The target was glutathione S-transferase kappa from Hypocreales, possibly a single domain of it.

Target sequence: MPSARIDVYLDFASSFSYIAFADLEANREKLAANGVTIEYHPIFLGGINDASGNKPPWSLPAKAAYLSYDTPRALRRVGLSHLQTPDDLMAFGMTVQPLRAIHYIRAHYPKPVFLAAFHFLIDRFWTAPNRKIGDADVLRQVLLEATETVSGGPKLFTTAQVDEIMDGRAAFKDSLKKETDEALAKGAFGAPWIWATNAKGQEEPFFGSDRFNHVYAFLEIPFQDIAVLAPSKL

Starting nanobody, numbered sequentially rather than by an antibody scheme: EVQLVESGGGLVQPGGSLRLSCAASGFILDDYYMSWVRQAPGKGLEWIGRIAPLGYTKYNPSLKSLVTISRDNSKNTLYLQMNSLRAEDTATYYCARLKMGSDEPAYWGQGTTVTVSS

All structures and outcomes described here were predicted by computer, and none was confirmed by experiment.

## Mutant 1: D31G

D31G removed the side chain of Asp31 in the binder's CDR1, which made a hydrogen bond to target Gln97 and a salt bridge with target Arg100. The mutant was a far poorer predicted binder than the starting design, which remained the incumbent. It could not be placed on the target with confidence. The loss of both polar contacts was a likely cause, perhaps compounded by the flexibility of glycine.

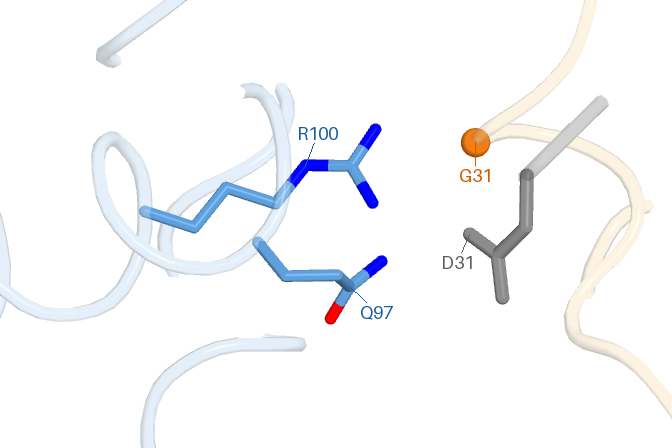
D31G beside target Gln97 and Arg100, with the old side chain in gray, the new residue in orange and target residues in blue. Each close-up shows one of several predicted models, with close polar atoms joined by dashes; a bond that most other predictions lack is treated as absent in the text.

## Mutant 2: D30S

The neighboring Asp30 formed salt bridges with target Arg100 and Lys173, and D30S exchanged its carboxylate for a hydroxyl. The predicted loss was large. No reliable bound structure emerged, but the result suggested that CDR1, as it then stood, could not spare a negative charge opposite these basic residues.

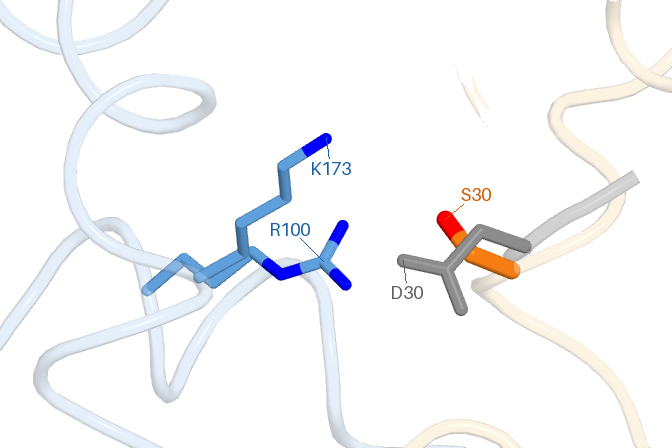
D30S with target Arg100 and Lys173.

## Mutant 3: Y56F

Y56F deleted the hydroxyl of Tyr56 in CDR2, a residue that lay against target Gly47, Thr180 and Leu184 and hydrogen-bonded to Asp181. In silico, the mutant underperformed the incumbent by a wide margin, and its position on the target was uncertain. Since phenylalanine retains the ring, the hydrogen bond was probably the important loss.

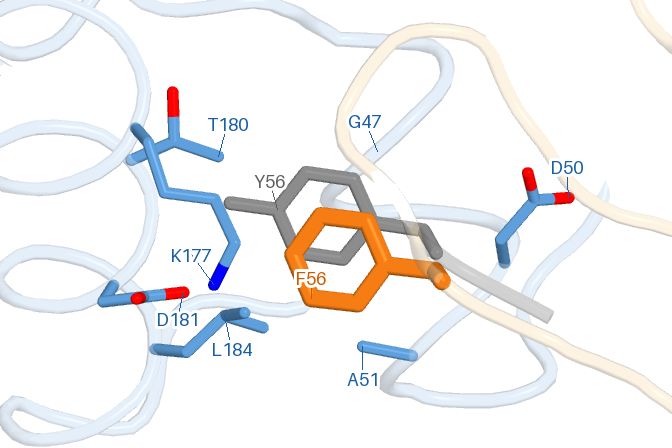
Y56F among target Gly47, Thr180, Asp181, Leu184 and their neighbors.

## Mutant 4: D31E

D31E added a methylene to the binder acid that engaged target Gln97 and Arg100. The substitution was predicted to be neutral and was not retained. Glu31 kept the hydrogen bond to Gln97 but lost the salt bridge. Elsewhere, binder Tyr33 gained packing and a hydrogen bond with target Asp50, and binder Leu54 reached target Thr180. These contacts, along with the preserved negative charge, may have offset the loss.

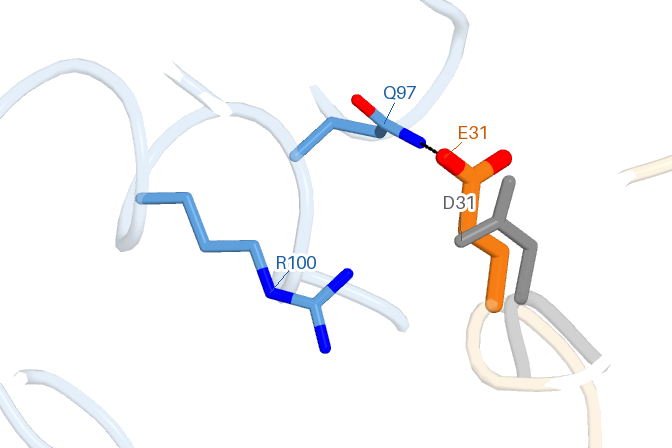
D31E next to target Gln97 and Arg100.

## Mutant 5: R50K

In CDR2, binder Arg50 formed a salt bridge with target Asp50, and R50K replaced its guanidinium with an amine. There was no clear predicted gain or loss, so arginine stayed. Lys50 made the same salt bridge, and binder Tyr33 and Leu54 again added contacts with target Asp50 and Thr180, respectively. Either cation apparently sufficed.

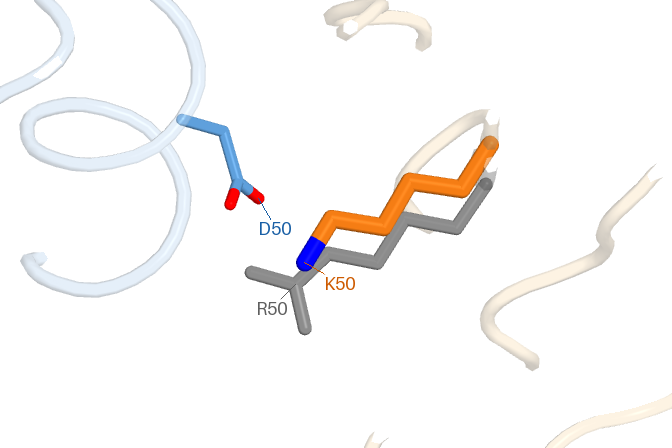
R50K opposite target Asp50.

## Mutant 6: M100P

M100P placed proline in CDR3, where binder Met100 had rested against target Met94. The mutant outperformed the starting design in silico and became the incumbent. Pro100 lay against target Ala91. Its compact nonpolar ring may have suited this surface while also restricting the motion of the loop.

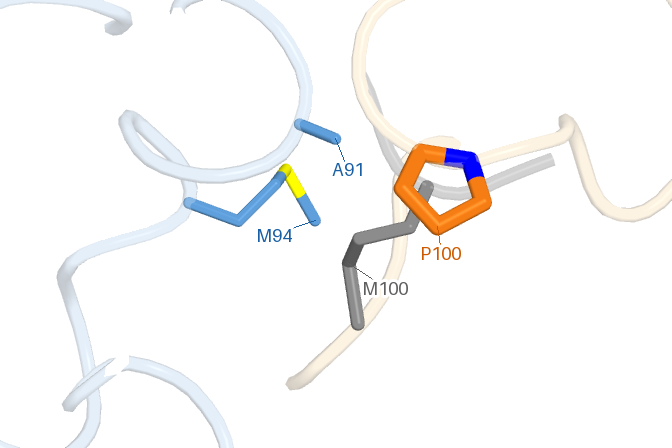
M100P with target Ala91 and Met94.

## Mutant 7: D31F

D31F put an aromatic ring in place of the binder carboxylate that met target Gln97 and Arg100. This was predicted to be strongly deleterious, and the modelled complex was too uncertain to interpret. Phenylalanine offers neither a charge nor a conventional hydrogen-bonding group, and its bulk probably fitted poorly into so polar a site.

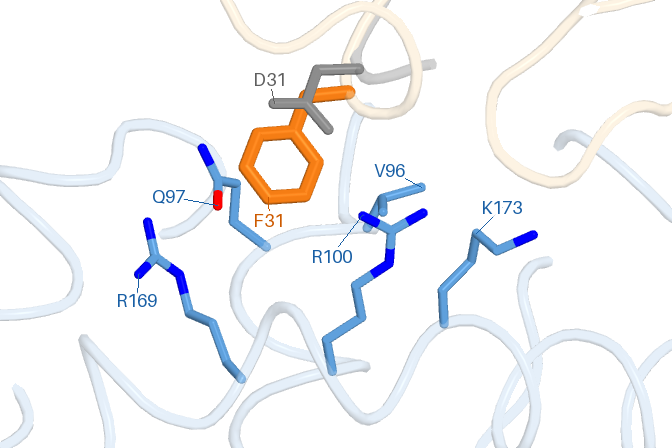
D31F near target Val96, Gln97, Arg100, Arg169 and Lys173.

## Mutant 8: I28D

Ile28 of CDR1 only grazed target Lys173 before I28D made it acidic. The result was a better predicted binder, carried forward as the incumbent with Pro100 still in place. Asp28 formed a salt bridge with Lys173. Binder Asp30 traded its salt bridge with target Arg100 for a backbone hydrogen bond, and binder Tyr33 gained packing and a hydrogen bond with target Asp50, while binder Leu54 lost a backbone hydrogen bond to target Lys177. A better charge match with the basic patch was the simplest explanation.

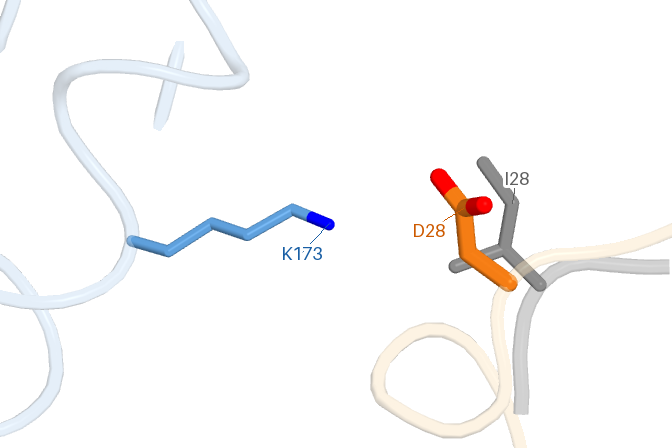
I28D beside target Lys173.

## Mutant 9: Y33R

Y33R replaced a CDR1 tyrosine that touched target Phe44, Asp50 and Met94 and hydrogen-bonded to Asp50. A predicted loss followed. Arg33 formed a salt bridge with Asp50, and binder Ala52 moved against the same residue, but the ring's packing was gone. Binder Asp30 also lost its backbone bond to target Arg100, and binder Pro53 left target Val96. The new ion pair seemingly could not replace a side chain that served both nonpolar and polar neighbors.

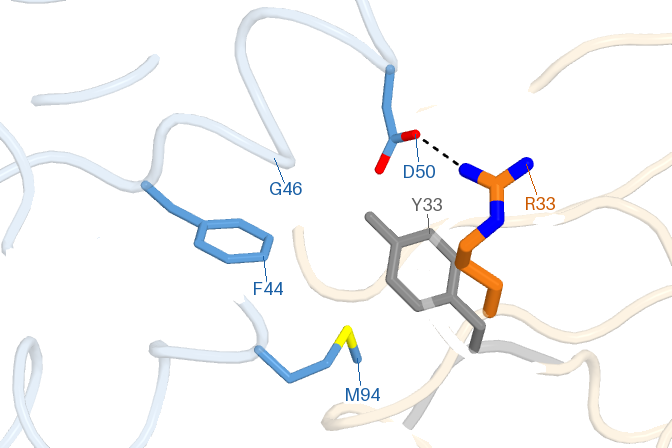
Y33R among target Phe44, Gly46, Asp50 and Met94.

## Mutant 10: G101W

G101W introduced an indole at Gly101 of CDR3, which had only marginal contact with target Met90, Ala91 and Met94. The mutant underperformed the incumbent in silico. Trp101 settled against target Gly46 and Met90, and binder Ala52 met target Asp50, but binder Pro53 lost contact with target Val96. The added bulk may have shifted the binder, or the loop may have needed the backbone freedom of glycine.

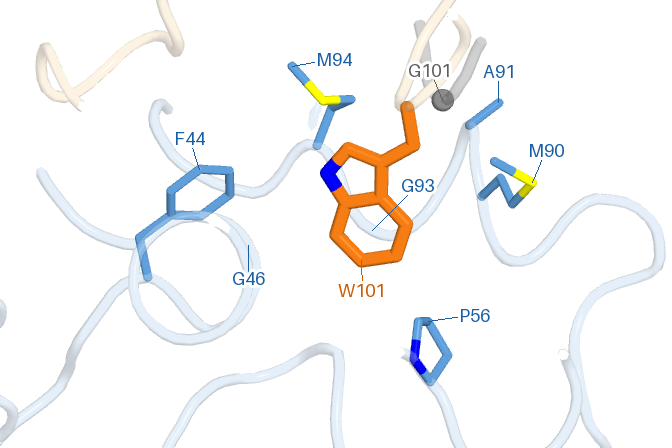
G101W with target Gly46, Met90, Ala91, Met94 and nearby residues.

## Mutant 11: D30S

D30S was now made in the incumbent carrying Asp28 and Pro100. Here binder Asp30 lay against target Lys173, formed a salt bridge with it, and bonded through its backbone to target Arg100. This time the substitution was predicted to be neutral, and the incumbent stood. Ser30 kept the backbone bond and hydrogen-bonded to Lys173, although binder Pro53 parted from target Val96. Asp28 plausibly supplied the charge that was missing in the second mutant, but the two backgrounds also differed at binder position 100.

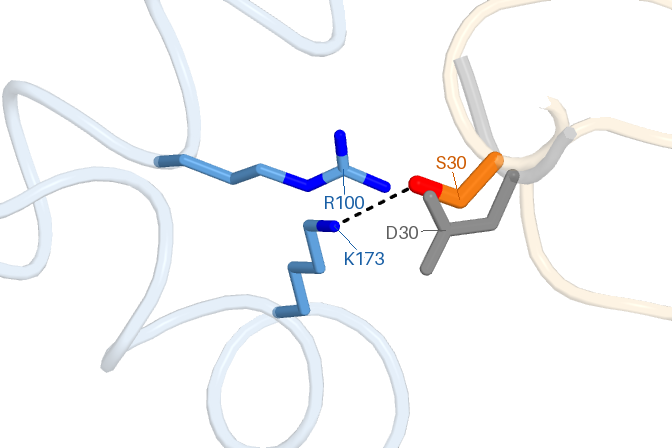
D30S alongside target Arg100 and Lys173.

## Mutant 12: D30E

D30E lengthened the same binder aspartate, with its contacts to target Lys173 and Arg100, while preserving its charge. The mutant was a poorer predicted binder. Glu30 retained the packing and salt bridge with Lys173 but lost the backbone hydrogen bond to Arg100. Since serine had kept that bond, a short side chain appeared to matter more than charge in this background.

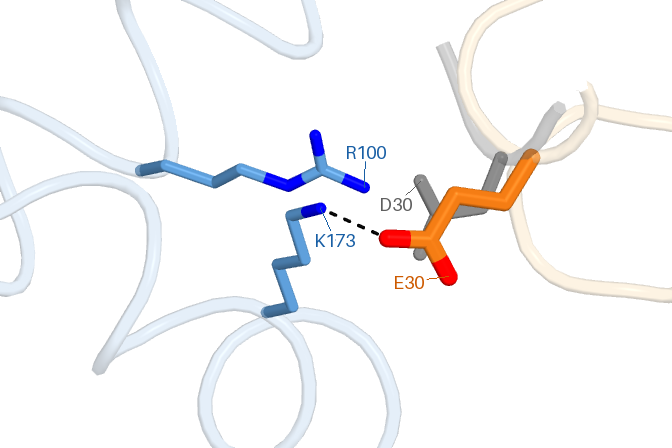
D30E with target Arg100 and Lys173.

## Mutant 13: D31Q

With D31Q, a neutral amide replaced the binder acid paired with target Gln97 and Arg100. The substitution was predicted to be deleterious. Gln31 touched and hydrogen-bonded to Gln97 but could form no salt bridge. Binder Asp30 exchanged its backbone bond to Arg100 for a salt bridge, and binder Asp28 lost its pairing with target Lys173. The similarly sized glutamate had been tolerated in the starting design, which pointed to negative charge as the missing property.

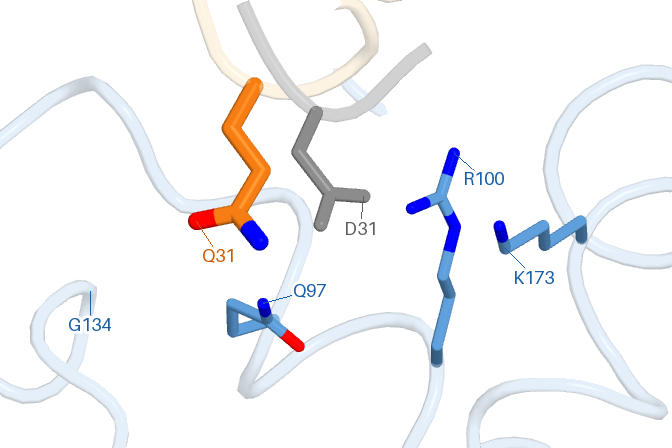
D31Q near target Gln97, Arg100, Gly134 and Lys173.

## Mutant 14: L54Y

Leu54 of CDR2 nestled among target Phe44, Leu176, Lys177 and Thr180, and L54Y enlarged it to a phenol. The predicted loss was severe. Tyr54 gave up Thr180 but kept the other contacts and hydrogen-bonded to target Arg100, while binder Pro53 gained contact with target Met94. These changes did not explain so large an effect, though the site may have been too tight for a rigid ring.

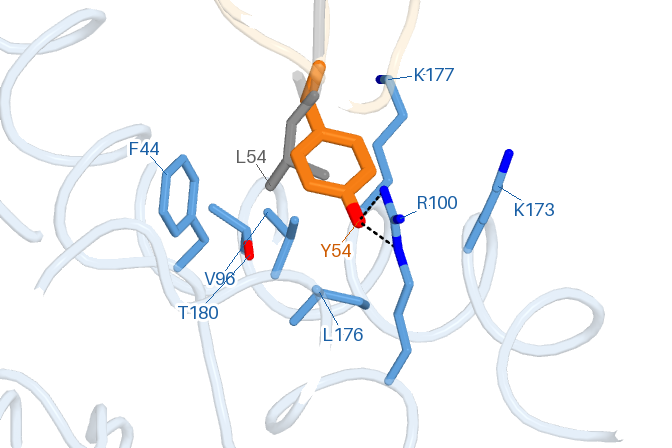
L54Y surrounded by target residues including Phe44, Arg100, Leu176, Lys177 and Thr180.

## Mutant 15: A52G

A52G removed the methyl group of Ala52 in CDR2, which only brushed target Asp50. Predicted to be beneficial, the substitution was kept. Gly52 remained at the edge of contact with Asp50, but binder Tyr56 gained a hydrogen bond to the backbone of target Asp181. The effect was probably indirect, with glycine letting the loop seat its tyrosine more favorably.

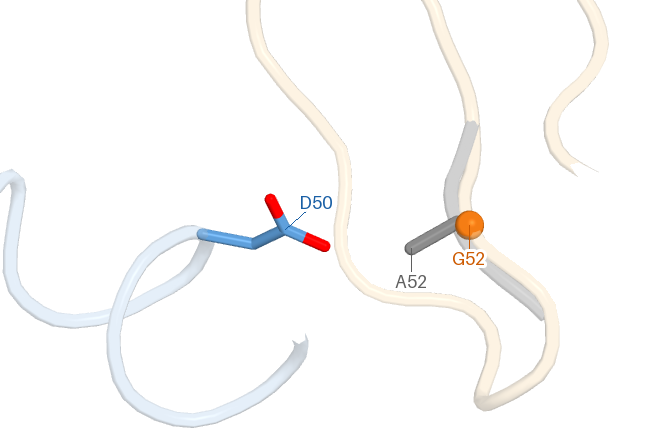
A52G next to target Asp50.

## What the target wants from a binder

The best design carried I28D+A52G+M100P. It was a far better predicted binder than the starting nanobody, and its interface was modelled with confidence.

Final sequence: EVQLVESGGGLVQPGGSLRLSCAASGFDLDDYYMSWVRQAPGKGLEWIGRIGPLGYTKYNPSLKSLVTISRDNSKNTLYLQMNSLRAEDTATYYCARLKPGSDEPAYWGQGTTVTVSS

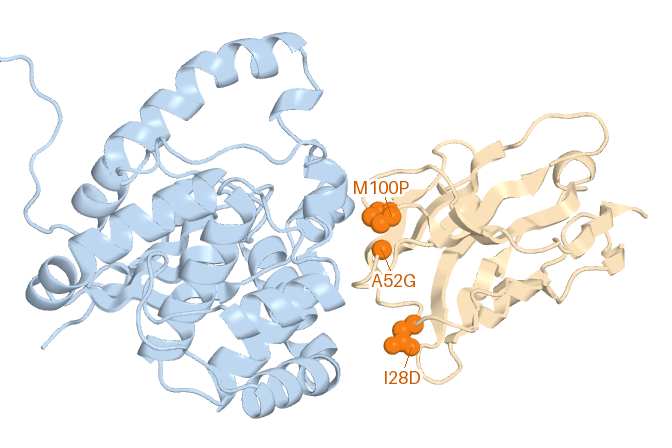
The final complex, with the target in pale blue, the binder in pale orange and the I28D+A52G+M100P substitutions as orange spheres.

The predictions favored an acidic CDR1 facing target Gln97, Arg100 and Lys173, with aspartate at binder positions 28, 30 and 31. Position 31 tolerated glutamate but not glycine, glutamine or phenylalanine. Position 30 preferred a short side chain and accepted serine only in the background containing Asp28 and Pro100.

Around target Phe44, Asp50 and Met94, the favored binder residues were tyrosine at 33 and either arginine or lysine at 50. The rest of the CDR2 interface did best with glycine at 52, leucine at 54 and a tyrosine at 56 whose hydroxyl could reach target Asp181. Binder Pro53 covered target Phe44 and Val96 but was never varied. In CDR3, the predictions preferred a compact Pro100 against target Ala91 and Met94, followed by glycine.

The changes to avoid, by these predictions, were removing the charge at binder position 31 or the hydroxyl at 56, trading the ring at 33 for arginine, and placing large aromatics at 54 or 101, even where they created new contacts.